# Nanobody design against ribosomal protein bS16

The target is small ribosomal subunit protein bS16 from the Parcubacteria group.

Target sequence: MLVIRLQRIGKKHQAVFRIVLQDSRWKPQGKALEMLGFYNPHSKEKQIQTERVKFWISKGAQPSPTLHNMFVDAGIVTGEKVKHWQPKKGQAGKAKTEAKAEPVKEKIVAEASPAEVAS

Starting nanobody, numbered sequentially along the chain: QVQLVESGGGPVEAGGSLRLSCAASGRISGLYVFAWFRQAPGKEREFLSVLIWGLGYTSIADSVKGRFTMSRDPAKITVYLQMNGLKPEDTAVYYCAAAKPTVDFDFEDPDDYDDWGQGTQVTVSS

Structure prediction before any mutation:
Amino acid sequence: MLVIRLQRIGKKHQAVFRIVLQDSRWKPQGKALEMLGFYNPHSKEKQIQTERVKFWISKGAQPSPTLHNMFVDAGIVTGEKVKHWQPKKGQAGKAKTEAKAEPVKEKIVAEASPAEVAS
Amino acid sequence: QVQLVESGGGPVEAGGSLRLSCAASGRISGLYVFAWFRQAPGKEREFLSVLIWGLGYTSIADSVKGRFTMSRDPAKITVYLQMNGLKPEDTAVYYCAAAKPTVDFDFEDPDDYDDWGQGTQVTVSS
């Protein structure tokens, strides 16, 4: 199964991430099939190859929950964000069982459109 | 396919400062990576710093950390290397490099960069 993951690069307190396409059986920090962008968690800046992401999602690639939410925020996919953080101070009752993240089925309007980030 | 032009090199006394500039021409994306390298006579190119264009993220080699700082000006499409506390061992040709990274891209490997400037000489006298 193809997945889209964040792959950490950079130093311990100055981390930056690649957004990569991988086989789900591969080590997260290992080799990747394609480089799809960068993400800086400190500045929240991101650079995403939008049409390549849309293409792979249309081919069944599954983004991690964090990347799914990022792609919704960037307008790359349509859909609801998933809750991957739940406040444990609240109730973990029956409403929390619904907060089990659904398997994210990314829905893109034109999944066939390969993206560019202007070179 | 990006053209790079370095400037700001020259002679400087030990303890002095220089700011190198690397003006890029052509269309660059936020995914582009810029780096500074230097090459002393008889040595291989040494990685100094890297900047991811769209993020403004920088990383500096440990050998020059605390003395060298990399930055950018998006309006001028220019990256800078601020060099402080210069020492005679900093004498080298300084190169700006750029690439659109691949899956195998290593920020510190000069062979992974596609576009290079002509270099600017920095000479630090004792």

All structures here are computer models, and every effect on binding is predicted from them rather than measured.

## CDR3 and its neighbouring loops

The first candidate, F107I, replaces a CDR3 ring that lies against target I9 and F38. The predicted effect is strongly negative, and no reliable pose emerges. A shorter, branched side chain may be unable to fill the hydrophobic space the ring occupies.

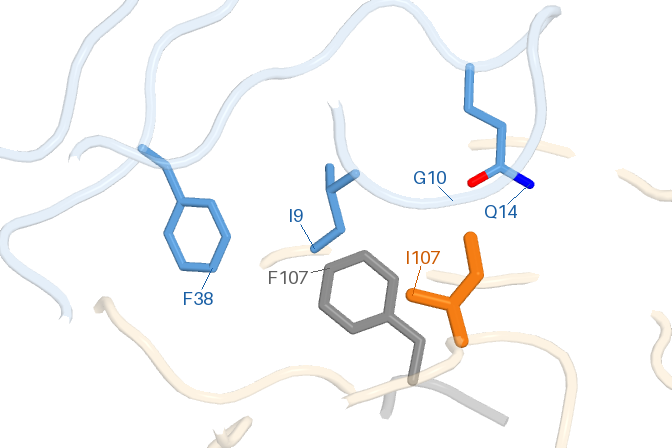
F107I near target I9, Q14 and F38, with the old side chain gray, the new one orange and target residues blue. These views use one predicted model apiece and draw its polar contacts as dashes; the description keeps to bonds found in a majority of the models.

I28V/Y57I/T102P alters all three CDRs. Binder I28 grazes target S119, and binder T102 grazes target M35. Binder Y57 rests on target Q14 and V16 and hydrogen-bonds to the Q14 backbone. The calculation strongly disfavors the combination, which finds no convincing placement. Losing the ring at 57 is a plausible cause, but the substitutions cannot be judged separately.

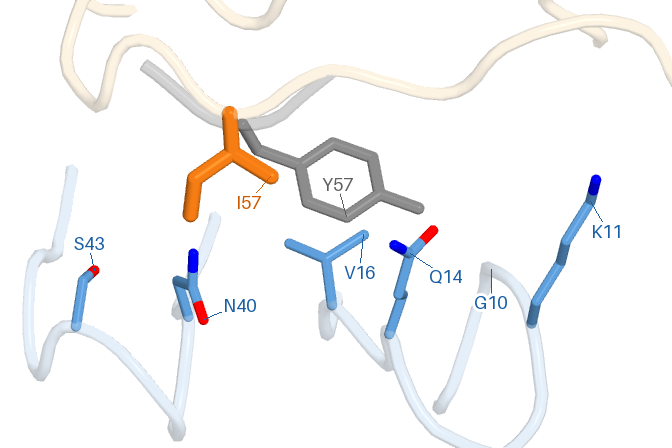
Y57I laid onto the earlier design's pose, near target K11, Q14, V16 and N40.

In CDR3, V103 makes a backbone hydrogen bond to target R18 and fits against target A32, L33, E34 and M35. V103M is predicted to be deleterious, and its pose is uncertain. Compact, β-branched valine may hold the backbone in place better than flexible methionine does.

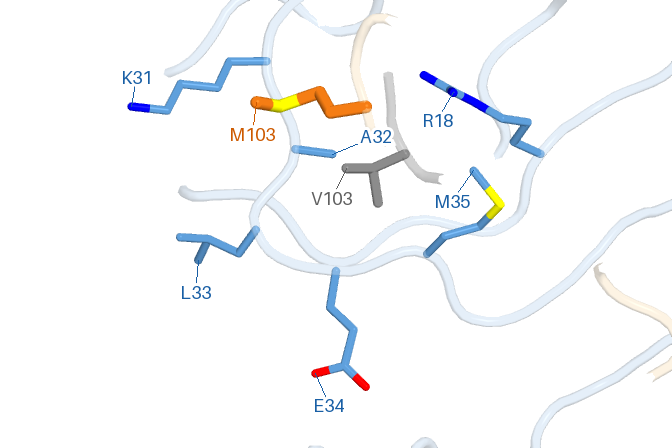
V103M beside target R18 and A32 to M35.

P101R changes a CDR3 proline that sits on target M35 and F38. Here the predicted effect is strongly negative, with no dependable model of the complex. Arginine probably loosens the loop while bringing a charge to a nonpolar patch.

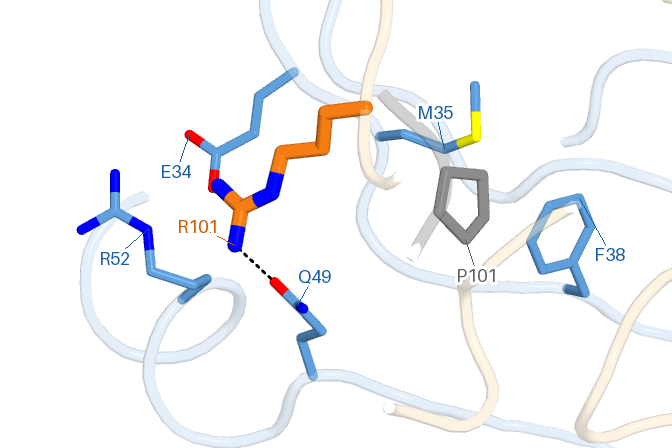
P101R near target E34, M35, F38 and R52.

## CDR2 and the target surface from Q14 to Q47

Y57W enlarges the CDR2 ring that covers target Q14 and V16 and bonds to the Q14 backbone. The calculation strongly favors it, and it becomes the working design. Tryptophan keeps both packing partners, although the hydrogen bond is absent from this model. Elsewhere, binder T102 gains a backbone bond to target R18, and binder F107 loses touch with target F38. The broader indole face likely covers this surface more fully.

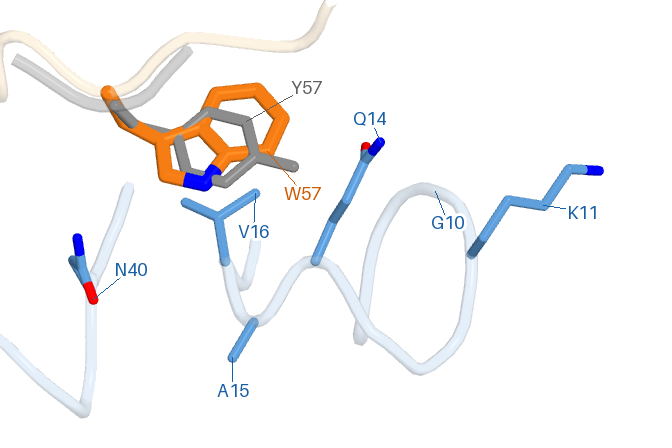
Y57W beside target Q14, A15, V16 and N40.

The next candidate, W57V, puts a small aliphatic residue in place of the indole on target Q14 and V16. It is predicted to be strongly deleterious and yields no trustworthy pose. With the earlier isoleucine candidate, this suggests that the position needs a large, flat side chain and that hydrophobicity alone is insufficient.

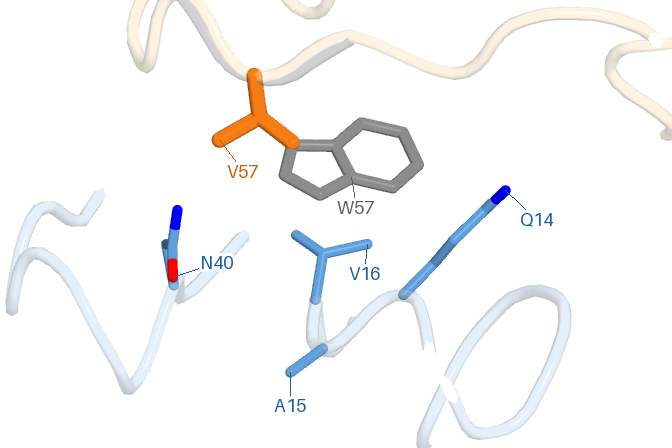
W57V laid onto the earlier design's pose, near target Q14, V16 and N40.

Nearby in CDR2, L55 contacts target F38, E45 and K46. L55I is predicted to be neutral and is not retained. Isoleucine keeps those partners and adds target Q47, while binder T102 loses its bond to target R18 and binder V103 its contact with target M35. The two isomers appear to fill this site about equally well.

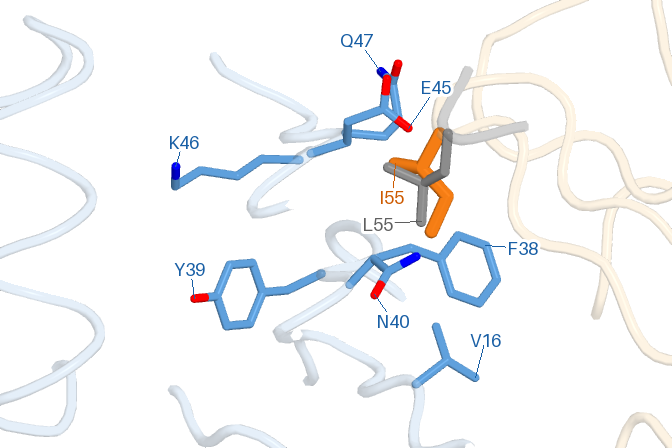
L55I among target F38, E45, K46 and Q47.

## The loops around target M35 and F38

CDR1 residue L31 nestles against target G37, F38, Q47 and Q49. The calculation strongly disfavors L31F, for which the binding mode is unresolved. A rigid ring may be too wide for a site lying so close to the target backbone at G37.

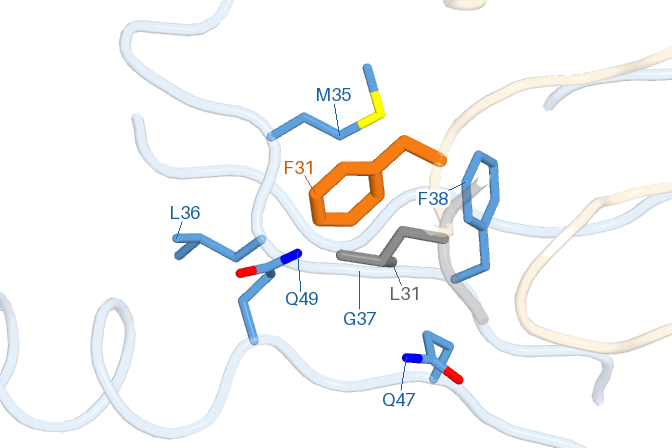
L31F near target G37, F38, Q47 and Q49.

V103Y returns to the CDR3 valine, which now touches target A32, E34 and M35 and still bonds to target R18. The predicted effect is strongly negative. Tyrosine preserves that backbone bond but lies against target K31 and A32, the pose shifts, and binder T102 loses its own bond to target R18. Since methionine also fares poorly, the site seems to have little room for anything larger than valine.

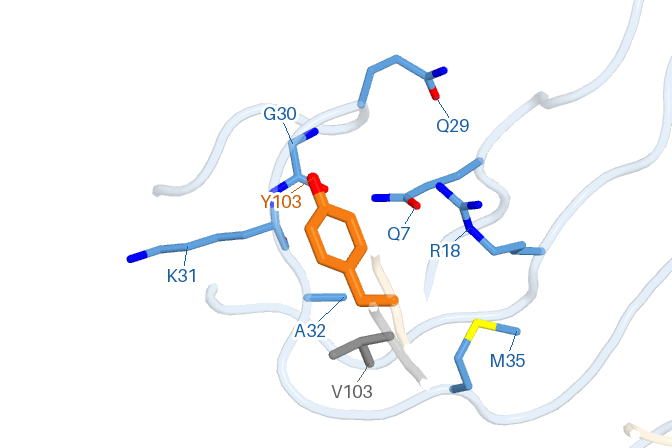
V103Y near target R18, K31, A32 and M35.

S29D/L55I/G56N combines one CDR1 substitution with two in CDR2. Binder S29 and G56 have no persistent target contact, whereas L55 meets target F38, E45 and K46. The set is predicted to be beneficial and is carried into the working design. Binder I55 extends its contacts to target N40 and Q47, N56 brushes target E45, and D29 remains clear of the target. Binder W57 gains a hydrogen bond to the backbone of target A15, while the bond from binder T102 to target R18 disappears. Because L55I alone is neutral, the gain probably involves one of the other substitutions or their combination, but none can be credited individually.

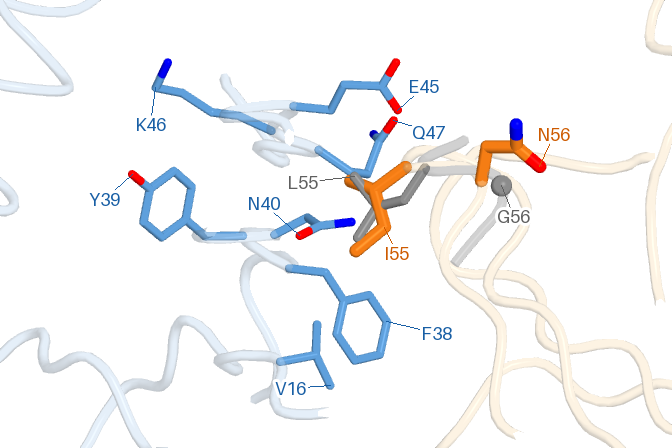
L55I and G56N near target F38, N40, E45, K46 and Q47.

L31M exchanges the leucine on target G37, F38, Q47 and Q49 for an unbranched side chain. Its predicted effect is positive, and it joins the working design. Methionine retains those contacts and also reaches target M35, and binder I60 regains a backbone hydrogen bond to target K11. A slender, flexible chain can probably follow this surface where phenylalanine cannot.

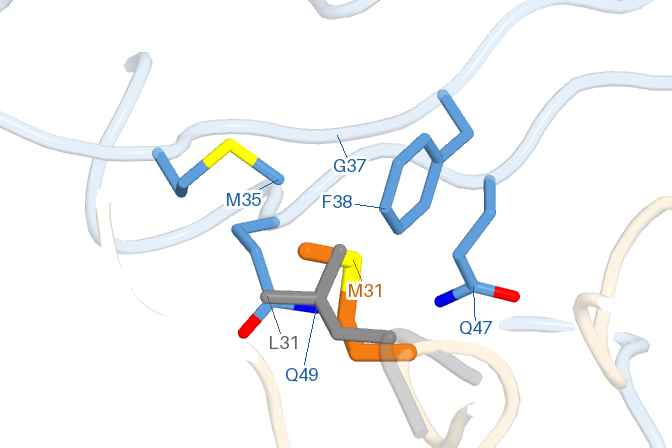
L31M beside target M35, G37, F38, Q47 and Q49.

In I28L/M31F/T102S, the residues replaced are I28, which now has no stable contact, the newly placed M31, and T102, which lightly touches target R18 and M35. This candidate is strongly disfavored by the calculation. Binder F31 picks up target L36 and I48 but loses target M35, which binder P101 contacts instead. Binder L28 stays off the target, S102 only skims target R18, and the bond from binder I60 to target K11 is lost. The earlier L31F result makes phenylalanine the likeliest cause, although this candidate does not isolate it.

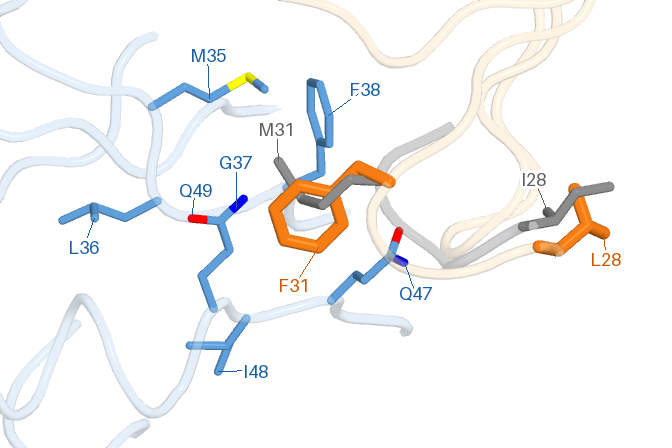
M31F and I28L, with target M35 to F38 and Q47 to Q49 drawn.

CDR2 residue I52 bridges target V16 and F38. I52W is predicted to be strongly deleterious. The indole contacts target I9 and F38, leaving V16. Binder M31 also loses target M35, I55 loses target Q47, and W57 loses a hydrogen bond that, in the working design, goes to the backbone of target Q14. These scattered losses suggest that extra bulk at the centre displaces the surrounding loops.

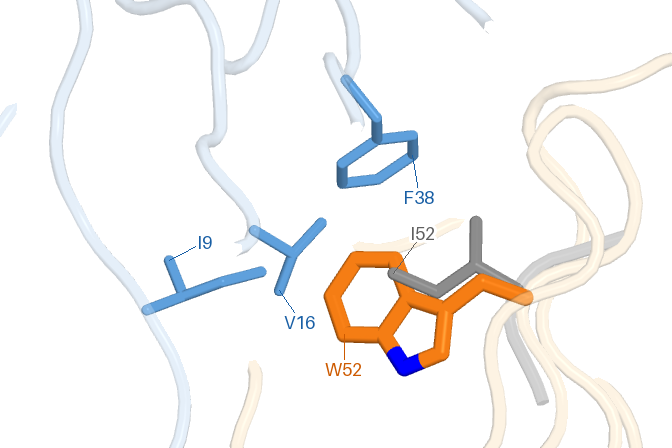
I52W among target I9, V16 and F38.

## CDR1 and CDR2 near target Q47

G30L adds a side chain to a CDR1 glycine that only just reaches target Q47. The calculation strongly disfavors it. Leucine does settle against target Q47, but binder I60 loses its bond to target K11. The contacts hardly explain so large a penalty, and the loop may need a backbone conformation that suits glycine.

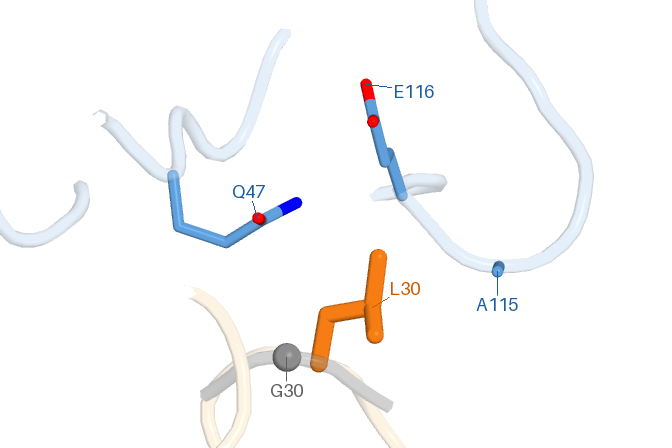
G30L near target Q47, A115 and E116.

M31A trims the side chain spanning target M35, G37, F38, Q47 and Q49. The predicted effect is negative. Alanine makes only glancing contact with target F38, Q47 and Q49, so it probably leaves the site underfilled.

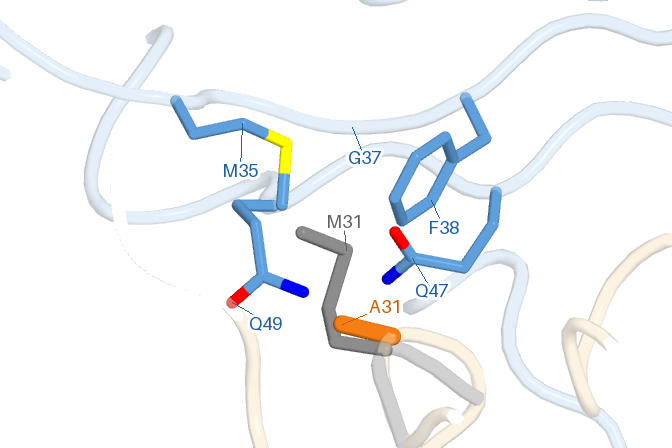
M31A near target M35, G37, F38, Q47 and Q49.

I28L, now on its own, changes a CDR1 residue with no lasting target contact. It is predicted to be neutral and is not kept. Leucine also stays away from the target. The hydrogen bonds from binder W57 to target Q14 and from binder I60 to target K11 drop out without an evident cost, so neither appears decisive. The result also points to M31F, T102S or both as the source of the penalty in I28L/M31F/T102S.

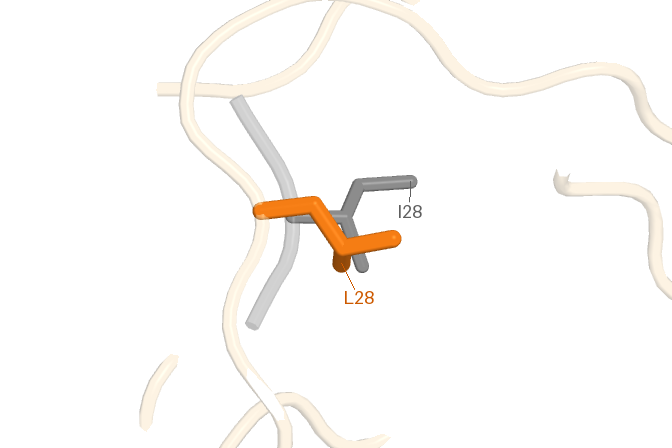
I28L, with no target residue close enough to be drawn.

G54L replaces a CDR2 glycine in faint contact with target E45, K46 and Q47. It is predicted to be strongly deleterious, and no credible pose is obtained. Leucine may collide with the target or distort the turn that presents binder I55 and W57.

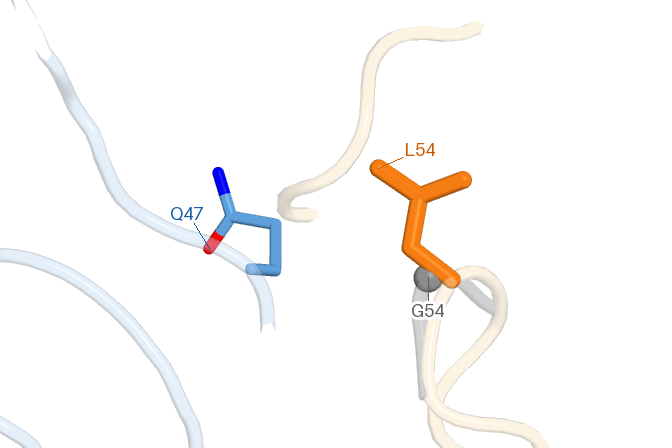
G54L beside target Q47.

## The assembled interface

The best design carries S29D/L31M/L55I/G56N/Y57W. It is strongly favored over the starting nanobody by the calculation, and its interface is modelled with confidence.

Final sequence: QVQLVESGGGPVEAGGSLRLSCAASGRIDGMYVFAWFRQAPGKEREFLSVLIWGINWTSIADSVKGRFTMSRDPAKITVYLQMNGLKPEDTAVYYCAAAKPTVDFDFEDPDDYDDWGQGTQVTVSS

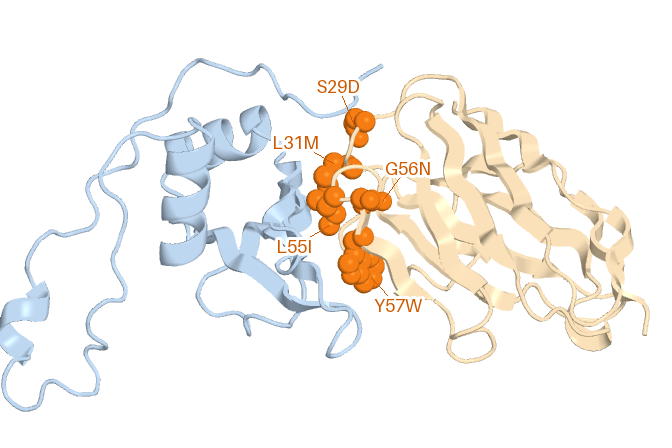
The final complex, with the target pale blue, the binder pale orange and the side chains that differ from the start as orange spheres.

The predictions favor a binder that surrounds target F38 with closely fitted nonpolar side chains: flexible methionine at 31, isoleucine at 52, isoleucine or leucine at 55, and proline at 101. To one side, they favor a broad aromatic at 57, preferably tryptophan, over target Q14, V16 and N40, with phenylalanine at 107 against target I9. To the other, they favor compact valine at 103, whose backbone bonds to target R18. The final model also has polar links from binder S59 to target Q14 and from the binder I60 backbone to target K11, plus a salt bridge between binder D62 and target K11, though no substitution tests these residues.

The changes to avoid, according to the predictions, are small aliphatic replacements for the rings at 57 and 107, phenylalanine or alanine at 31, extra bulk at 52 or 103, arginine at 101, and leucine in place of the glycines at 30 and 54.